# Fitting a nanobody to a TRUD domain-containing protein

A glutamate stands out among largely nonpolar neighbours on a helix of the target, a TRUD domain-containing protein. It hydrogen-bonds to the starting nanobody's CDR3 loop, which reaches between that helix and a strand.

Target: MQYHLASYYLPHEKPMVMIEKVHFVDEQQCICSVEVNKQGILSPFLNEDDALPNFYAIELMAQTIGVWNGYHGMVNYQKPTLGMLLGGRAIKSTLNAFPYNSHLMIHADLVLNDAKLANFECKITINQQIVTTGKLNVYEPDECELDNLFGQQRFG

Starting nanobody: QVQLVESGGGLVQPGGSLRLSCAASGFISDNYIMAWFRQAPGKEREGVSWLHLKFGATTYVDSVKDRFTISRHNANNTVYLQMNMLKPEDTAIYYCAAFRLGLLFGNRNSGNYWGQGTQVTVSS

All structures and changes in binding here are computer predictions, untested at the bench. Numbering runs sequentially along each chain, and residues are the nanobody's unless marked as the target's. Each trial makes swaps in the baseline, the best design so far.

## CDR3 and the helix–strand pocket

L103 rests on target M84 and F150, L104 fills a pocket around target A62 and V138, R108 grazes target P11, and N112 has no steady partner. What follows from L103T, L104I, R108T and N112L?

The design ranks far worse. The pose shifts, T103 only brushes target H12, and the backbone bonds to target G83 and L85 disappear. Weaker pairing with the strand is a plausible cause, though no single swap can be blamed.

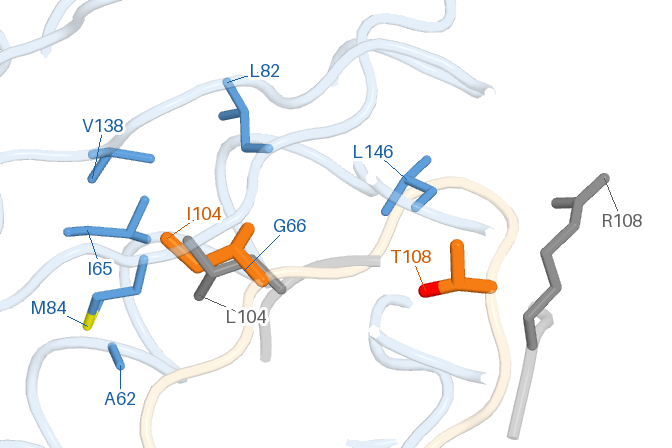
L104I and R108T, with old side chains gray and new ones orange, near target A62, V138 and L146 in blue. The close-ups each come from a single predicted structure, whose polar contacts are dashed; the text counts only contacts that most of the models share.

F105 lies against target G83 and P141, while N112 lacks a lasting contact. How do F105S and N112S fare?

They give a better predicted binder, which becomes the baseline. S105 bonds its hydroxyl to the backbone of target L82 and pairs backbones with target G83, while S112 stays free. A small polar residue probably suits this exposed backbone better than a ring.

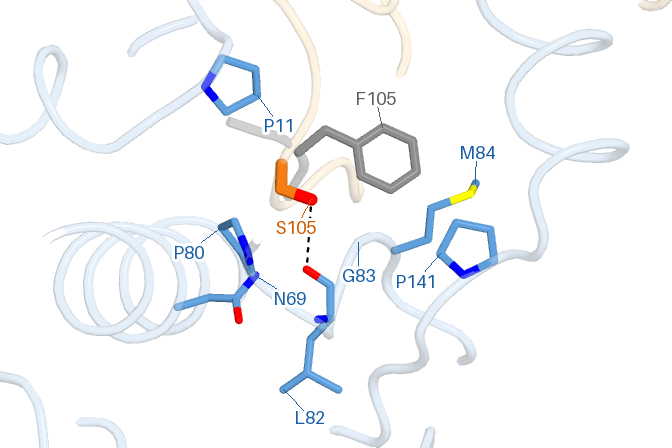
F105S beside target L82, G83 and P141.

The nanobody's F55 meets the target's own F55, L103 touches target P11 and H12, and G106 and N107 skim target P11. What do F55Y, L103G, G106L and N107Y do?

This trial ranks far worse. Y107 reaches target L82 and L146, but the pose moves, G103 scarcely makes contact, and the bonds to target L82 and L85 go. Leucine may have been steadying the loop.

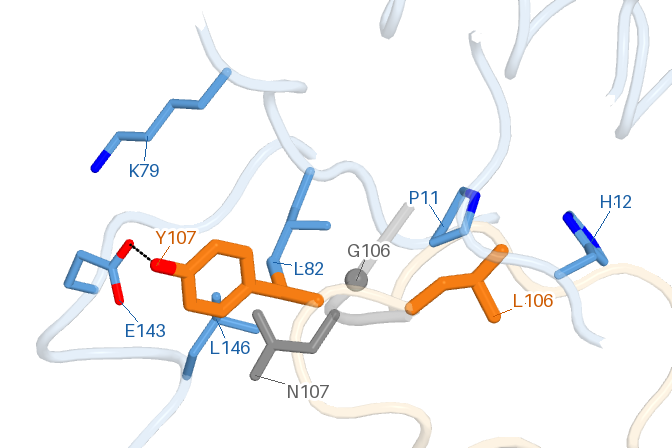
N107Y and G106L near target P11, L82 and L146, with the old binder laid onto the new pose.

L104 sits among target A62, I65, G66 and V138, and S110 grazes target P11 and R154. Where do L104I and S110A leave the design?

It ranks better, and both swaps are kept. I104 retains the backbone bond to target G83 and trades target G66 for N69; A110 remains peripheral. Isoleucine's branching may favor an extended backbone, but the contacts change too little to settle the reason.

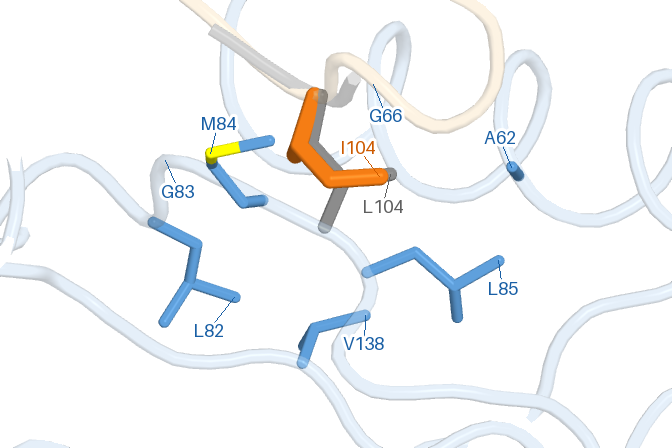
L104I among target A62, G83, M84 and V138.

S105 bonds to target L82 and G83, and G106 brushes target P11. What comes of S105F and G106P?

The result is a poorer predicted binder. In a shifted pose, F105 touches target P11, L146 and F150, among others, but both of serine's bonds are gone. The extra packing seems not to repay them, and proline may also constrain the loop.

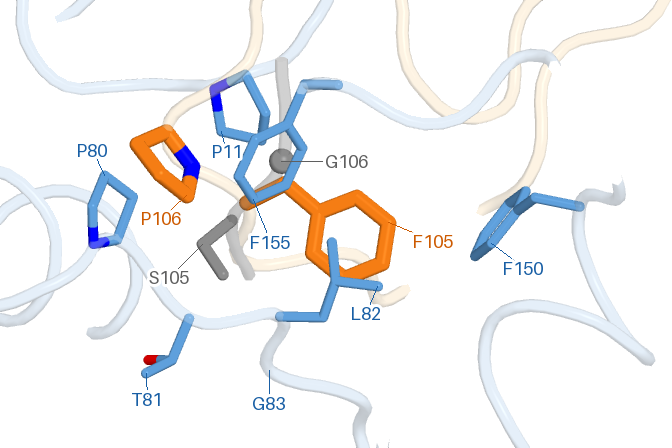
S105F and G106P near target P11, L82 and F150.

## CDR1, CDR2 and the edges of CDR3

F55 contacts target F55, T59 bonds to the backbone of target P44, R100 grazes target F150, and S105 holds target L82 and G83. How does a trial of F55W, T59Y, R100M and S105T turn out?

It ranks far worse. Y59 and T105 lack the bonds to target P44 and L82, and I33 leaves target F45 and Y56. Both new residues still have hydroxyls, which suggests that exact placement matters.

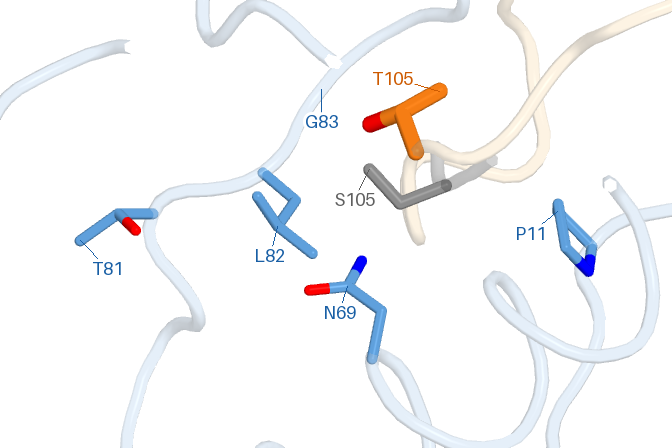
S105T beside target T81, L82 and G83.

I33 nestles against target M16, F45 and Y56, G106 skims target P11, and I28 and Y32 have no steady partners. What about I28V, Y32A, I33F and G106R?

A far poorer predicted binder results. F33 keeps the same neighbours and R106 grazes target K79 and P80, but S105 loses its bond to target L82. Added bulk may disturb the fit, though the contacts give no clear explanation.

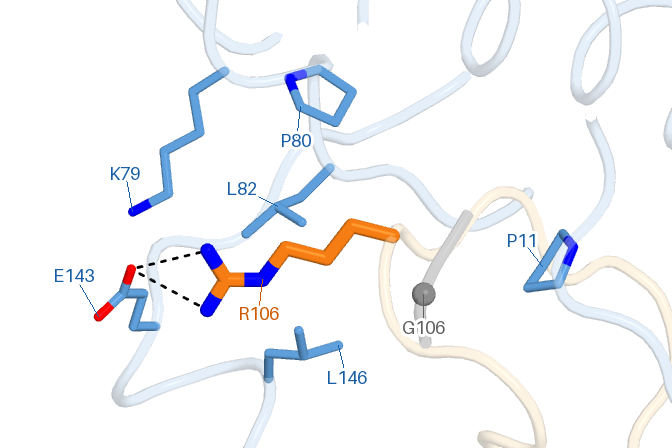
G106R near target K79, P80 and L82.

G26 makes no lasting contact, whereas T59 both touches and bonds to target P44. What is the effect of G26P and T59D?

The pair ranks far worse. D59 still touches target P44 but forms no bond, and the pose shifts. Charged aspartate cannot donate a hydrogen bond to a backbone carbonyl, a likely cost, although proline could also distort CDR1.

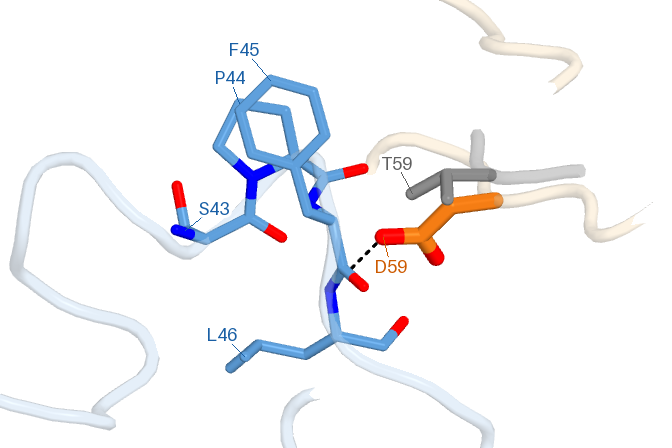
T59D beside target P44 and F45.

## Along the CDR3 loop

L103 leans on target P11, and Y32 has no regular partner. How do Y32W and L103G compare with the baseline?

They rank far worse. G103 merely brushes target H12, the pose moves, and N109 releases target P11 and E13. Flexible glycine probably loosens the loop, though W32, still without a partner, may act indirectly.

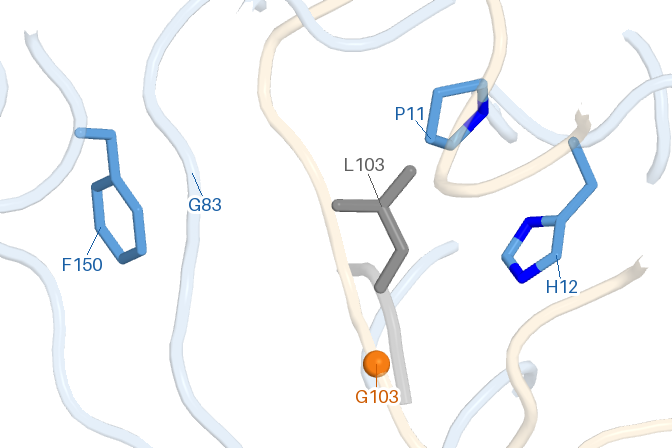
L103G near target P11 and H12.

I104 occupies the pocket at target A62, I65 and V138, with S105 bonded to target L82 and G83. What happens with I104Y and S105L?

The nanobody becomes a far poorer predicted binder. Y104 lies outside the pocket, L105 simply touches target L82, and both positions lose their hydrogen bonds. Tyrosine is probably too large for the space.

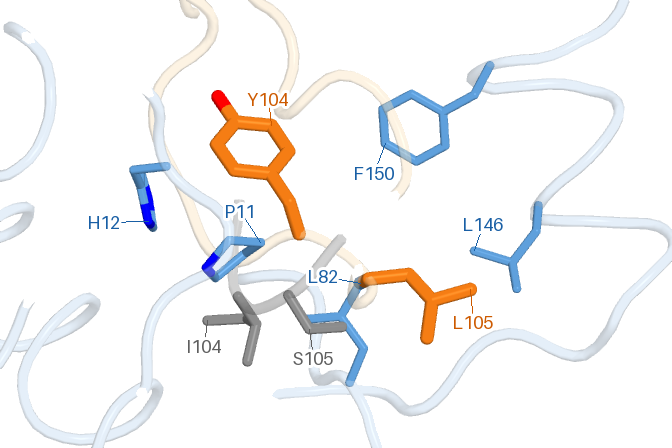
I104Y and S105L near target P11, H12 and L82, with the old binder laid onto the new pose.

F55 meets target F55, and the backbone of G102 bonds to target L85 and E59, the helix glutamate. R108 bonds to target S7, L10 and H12, and N109 to target P11 and E13. What do F55Y, G102M, R108K and N109G bring?

The design ranks better and becomes the baseline. M102 keeps glycine's bonds and adds packing against target I58 and L85. Y55 retains its partner, K108 still bonds to target S7 and L10, and G109 to target P11, while S112 and W114 take up target E13. Methionine's nonpolar contacts are a plausible gain, but this trial does not isolate them.

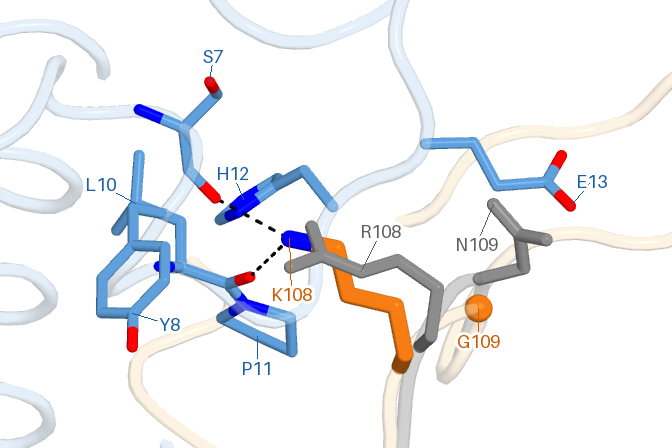
R108K and N109G beside target S7, L10, P11 and E13.

M102 now covers target I58 and L85, L103 rests on target P11, and N107 and A110 graze that proline. How do M102I, L103S, N107L and A110S perform?

Together they rank far worse. L107 finds target L82, M84 and F150, but the pose shifts, I102 loses target L85, and K108 loses its bonds. The new packing apparently cannot replace those anchors.

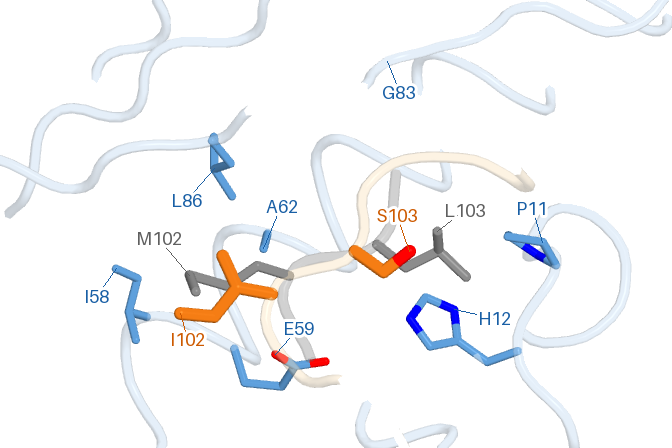
M102I and L103S near target H12, I58 and E59.

L101 lies against target E59, and F27 has no steady contact. Where do F27L and L101P land?

They make a far poorer predicted binder. P101 hardly reaches target E59, and S112 and W114 let go of target E13. Proline may bend CDR3 unfavorably, or L27 may support CDR1 less well.

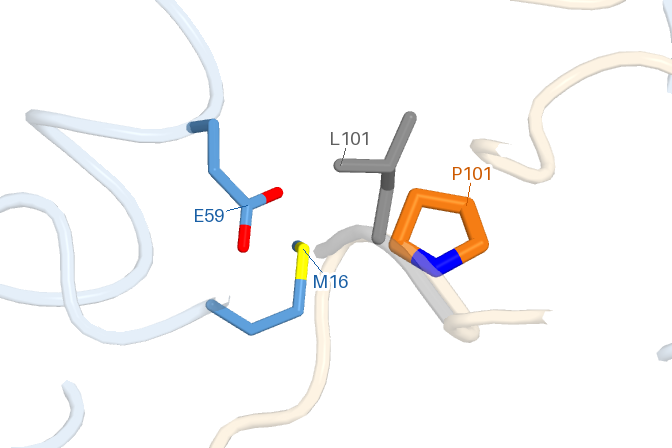
L101P beside target M16 and E59.

R100 touches target F150, S105 bonds to target L82 and G83, K108 bonds to target S7 and L10, and S112 meets target E13. What results from R100L, S105N, K108V and S112D?

This variant ranks far worse. L100 keeps its contact, but the pose shifts and the bonds at 105 and 108 vanish. D112 also puts a negative charge beside target E13, so repulsion probably adds to the loss.

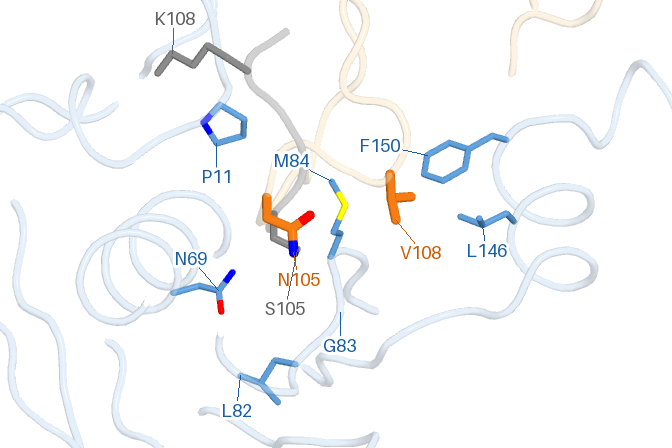
S105N and K108V near target P11, L82 and G83.

F99 covers target P15 and M16, L101 meets target E59, S112 meets target E13, and G111 is unengaged. What of F99L, L101N, G111N and S112I?

The trial ranks far worse. The prediction settles on no reliable arrangement, so the new contacts cannot be read. Losing nonpolar surface at 99 and 101 is one possible cause.

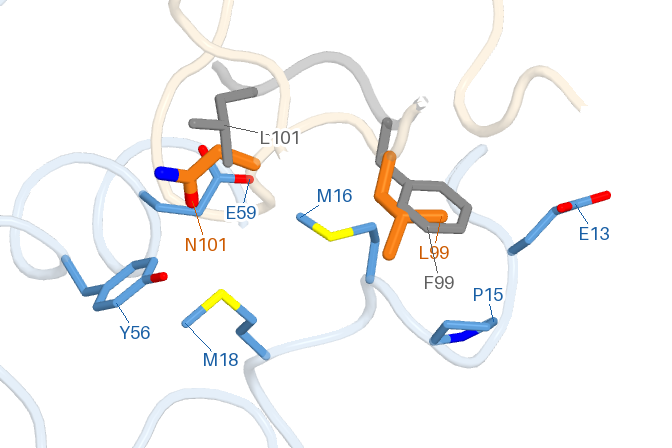
L101N and F99L near target P15, M16 and E59, with the variant laid onto the earlier design's pose.

M102 lies on target I58 and L85, and S105 bonds to target L82 and G83. What if M102G and S105F restore the starting residues?

The design ranks worse. G102 keeps its backbone bonds but loses the packing, and F105 stays paired with target G83 but drops the bond to target L82. Either loss could account for the decline.

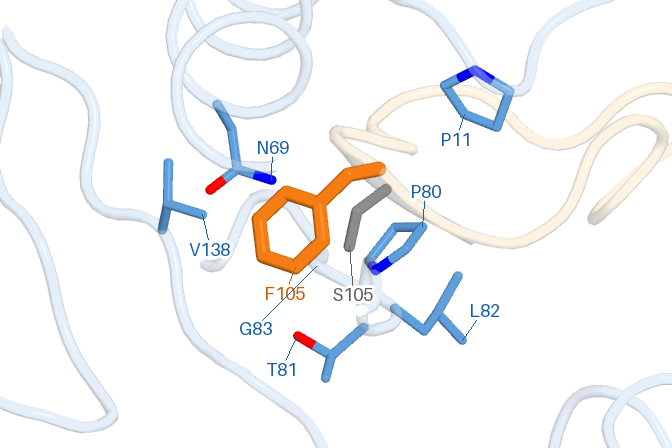
S105F among target N69, T81, L82 and G83.

I104 reaches target M84 and V138 in the pocket, while S112 touches target E13. How do I104V and S112Y affect the ranking?

This is a far poorer predicted binder. Y112 gains contacts with target H12 and M16, but W114 loses its bond to target E13. V104 gives up target M84, V138 and the G83 bond, suggesting that valine is too short, though tyrosine may share the blame.

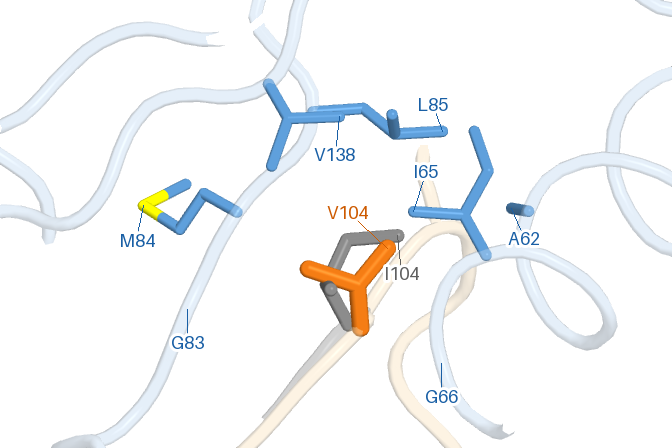
I104V among target A62, I65, M84 and V138.

Y55 rests on target F55, which A57 grazes; M102 covers target I58 and L85, and S112 meets target E13. What follows Y55W, A57M, M102F and S112I?

The combination ranks far worse. M57 adds packing on target N47 and P53, but F102 loses the backbone bond to target L85, and W114 its bond to target E13. The bulkier side chains may hold these partners apart.

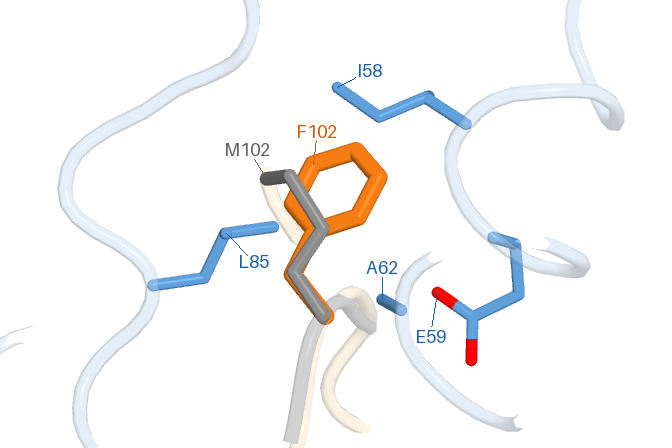
M102F beside target I58, E59 and L85.

## The whole interface

The best design carries F55Y, G102M, L104I, F105S, R108K, N109G, S110A and N112S. It ranks far better than the start, and its interface is confidently predicted.

Final nanobody: QVQLVESGGGLVQPGGSLRLSCAASGFISDNYIMAWFRQAPGKEREGVSWLHLKYGATTYVDSVKDRFTISRHNANNTVYLQMNMLKPEDTAIYYCAAFRLMLISGNKGAGSYWGQGTQVTVSS

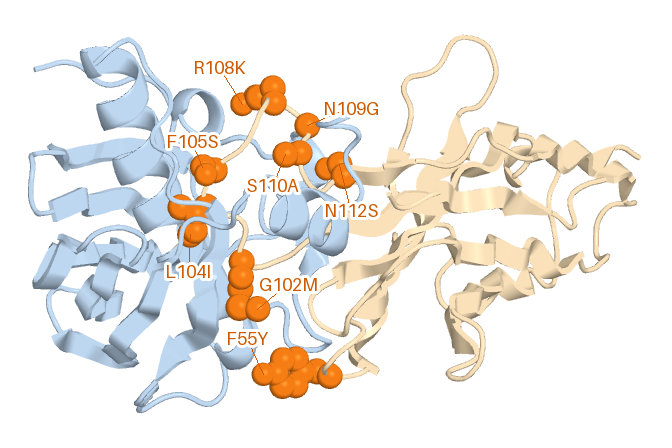
The final complex, target pale blue and binder pale orange, with side chains that differ from the start as orange spheres.

The predictions favor a CDR3 whose backbone bonds to target E59, G83 and L85, with well-fitted side chains: methionine at 102, leucine at 103, isoleucine in the pocket at 104, and serine at 105 for the backbone of target L82. They also favor a long basic residue at 108 for the backbone of target S7 and L10, and a small neutral one at 112 beside target E13. Elsewhere, they favor keeping nonpolar I33, F99 and L101, and the T59 hydroxyl at target P44.

Because the swaps come in groups, each preference is an inference. Poorer predicted binders tend to shrink 103, change the size of 104, enlarge 105 or 112, add proline to a loop, or put aspartate at 59 or 112. Extra packing is best avoided where it costs hydrogen bonds to the target's backbone.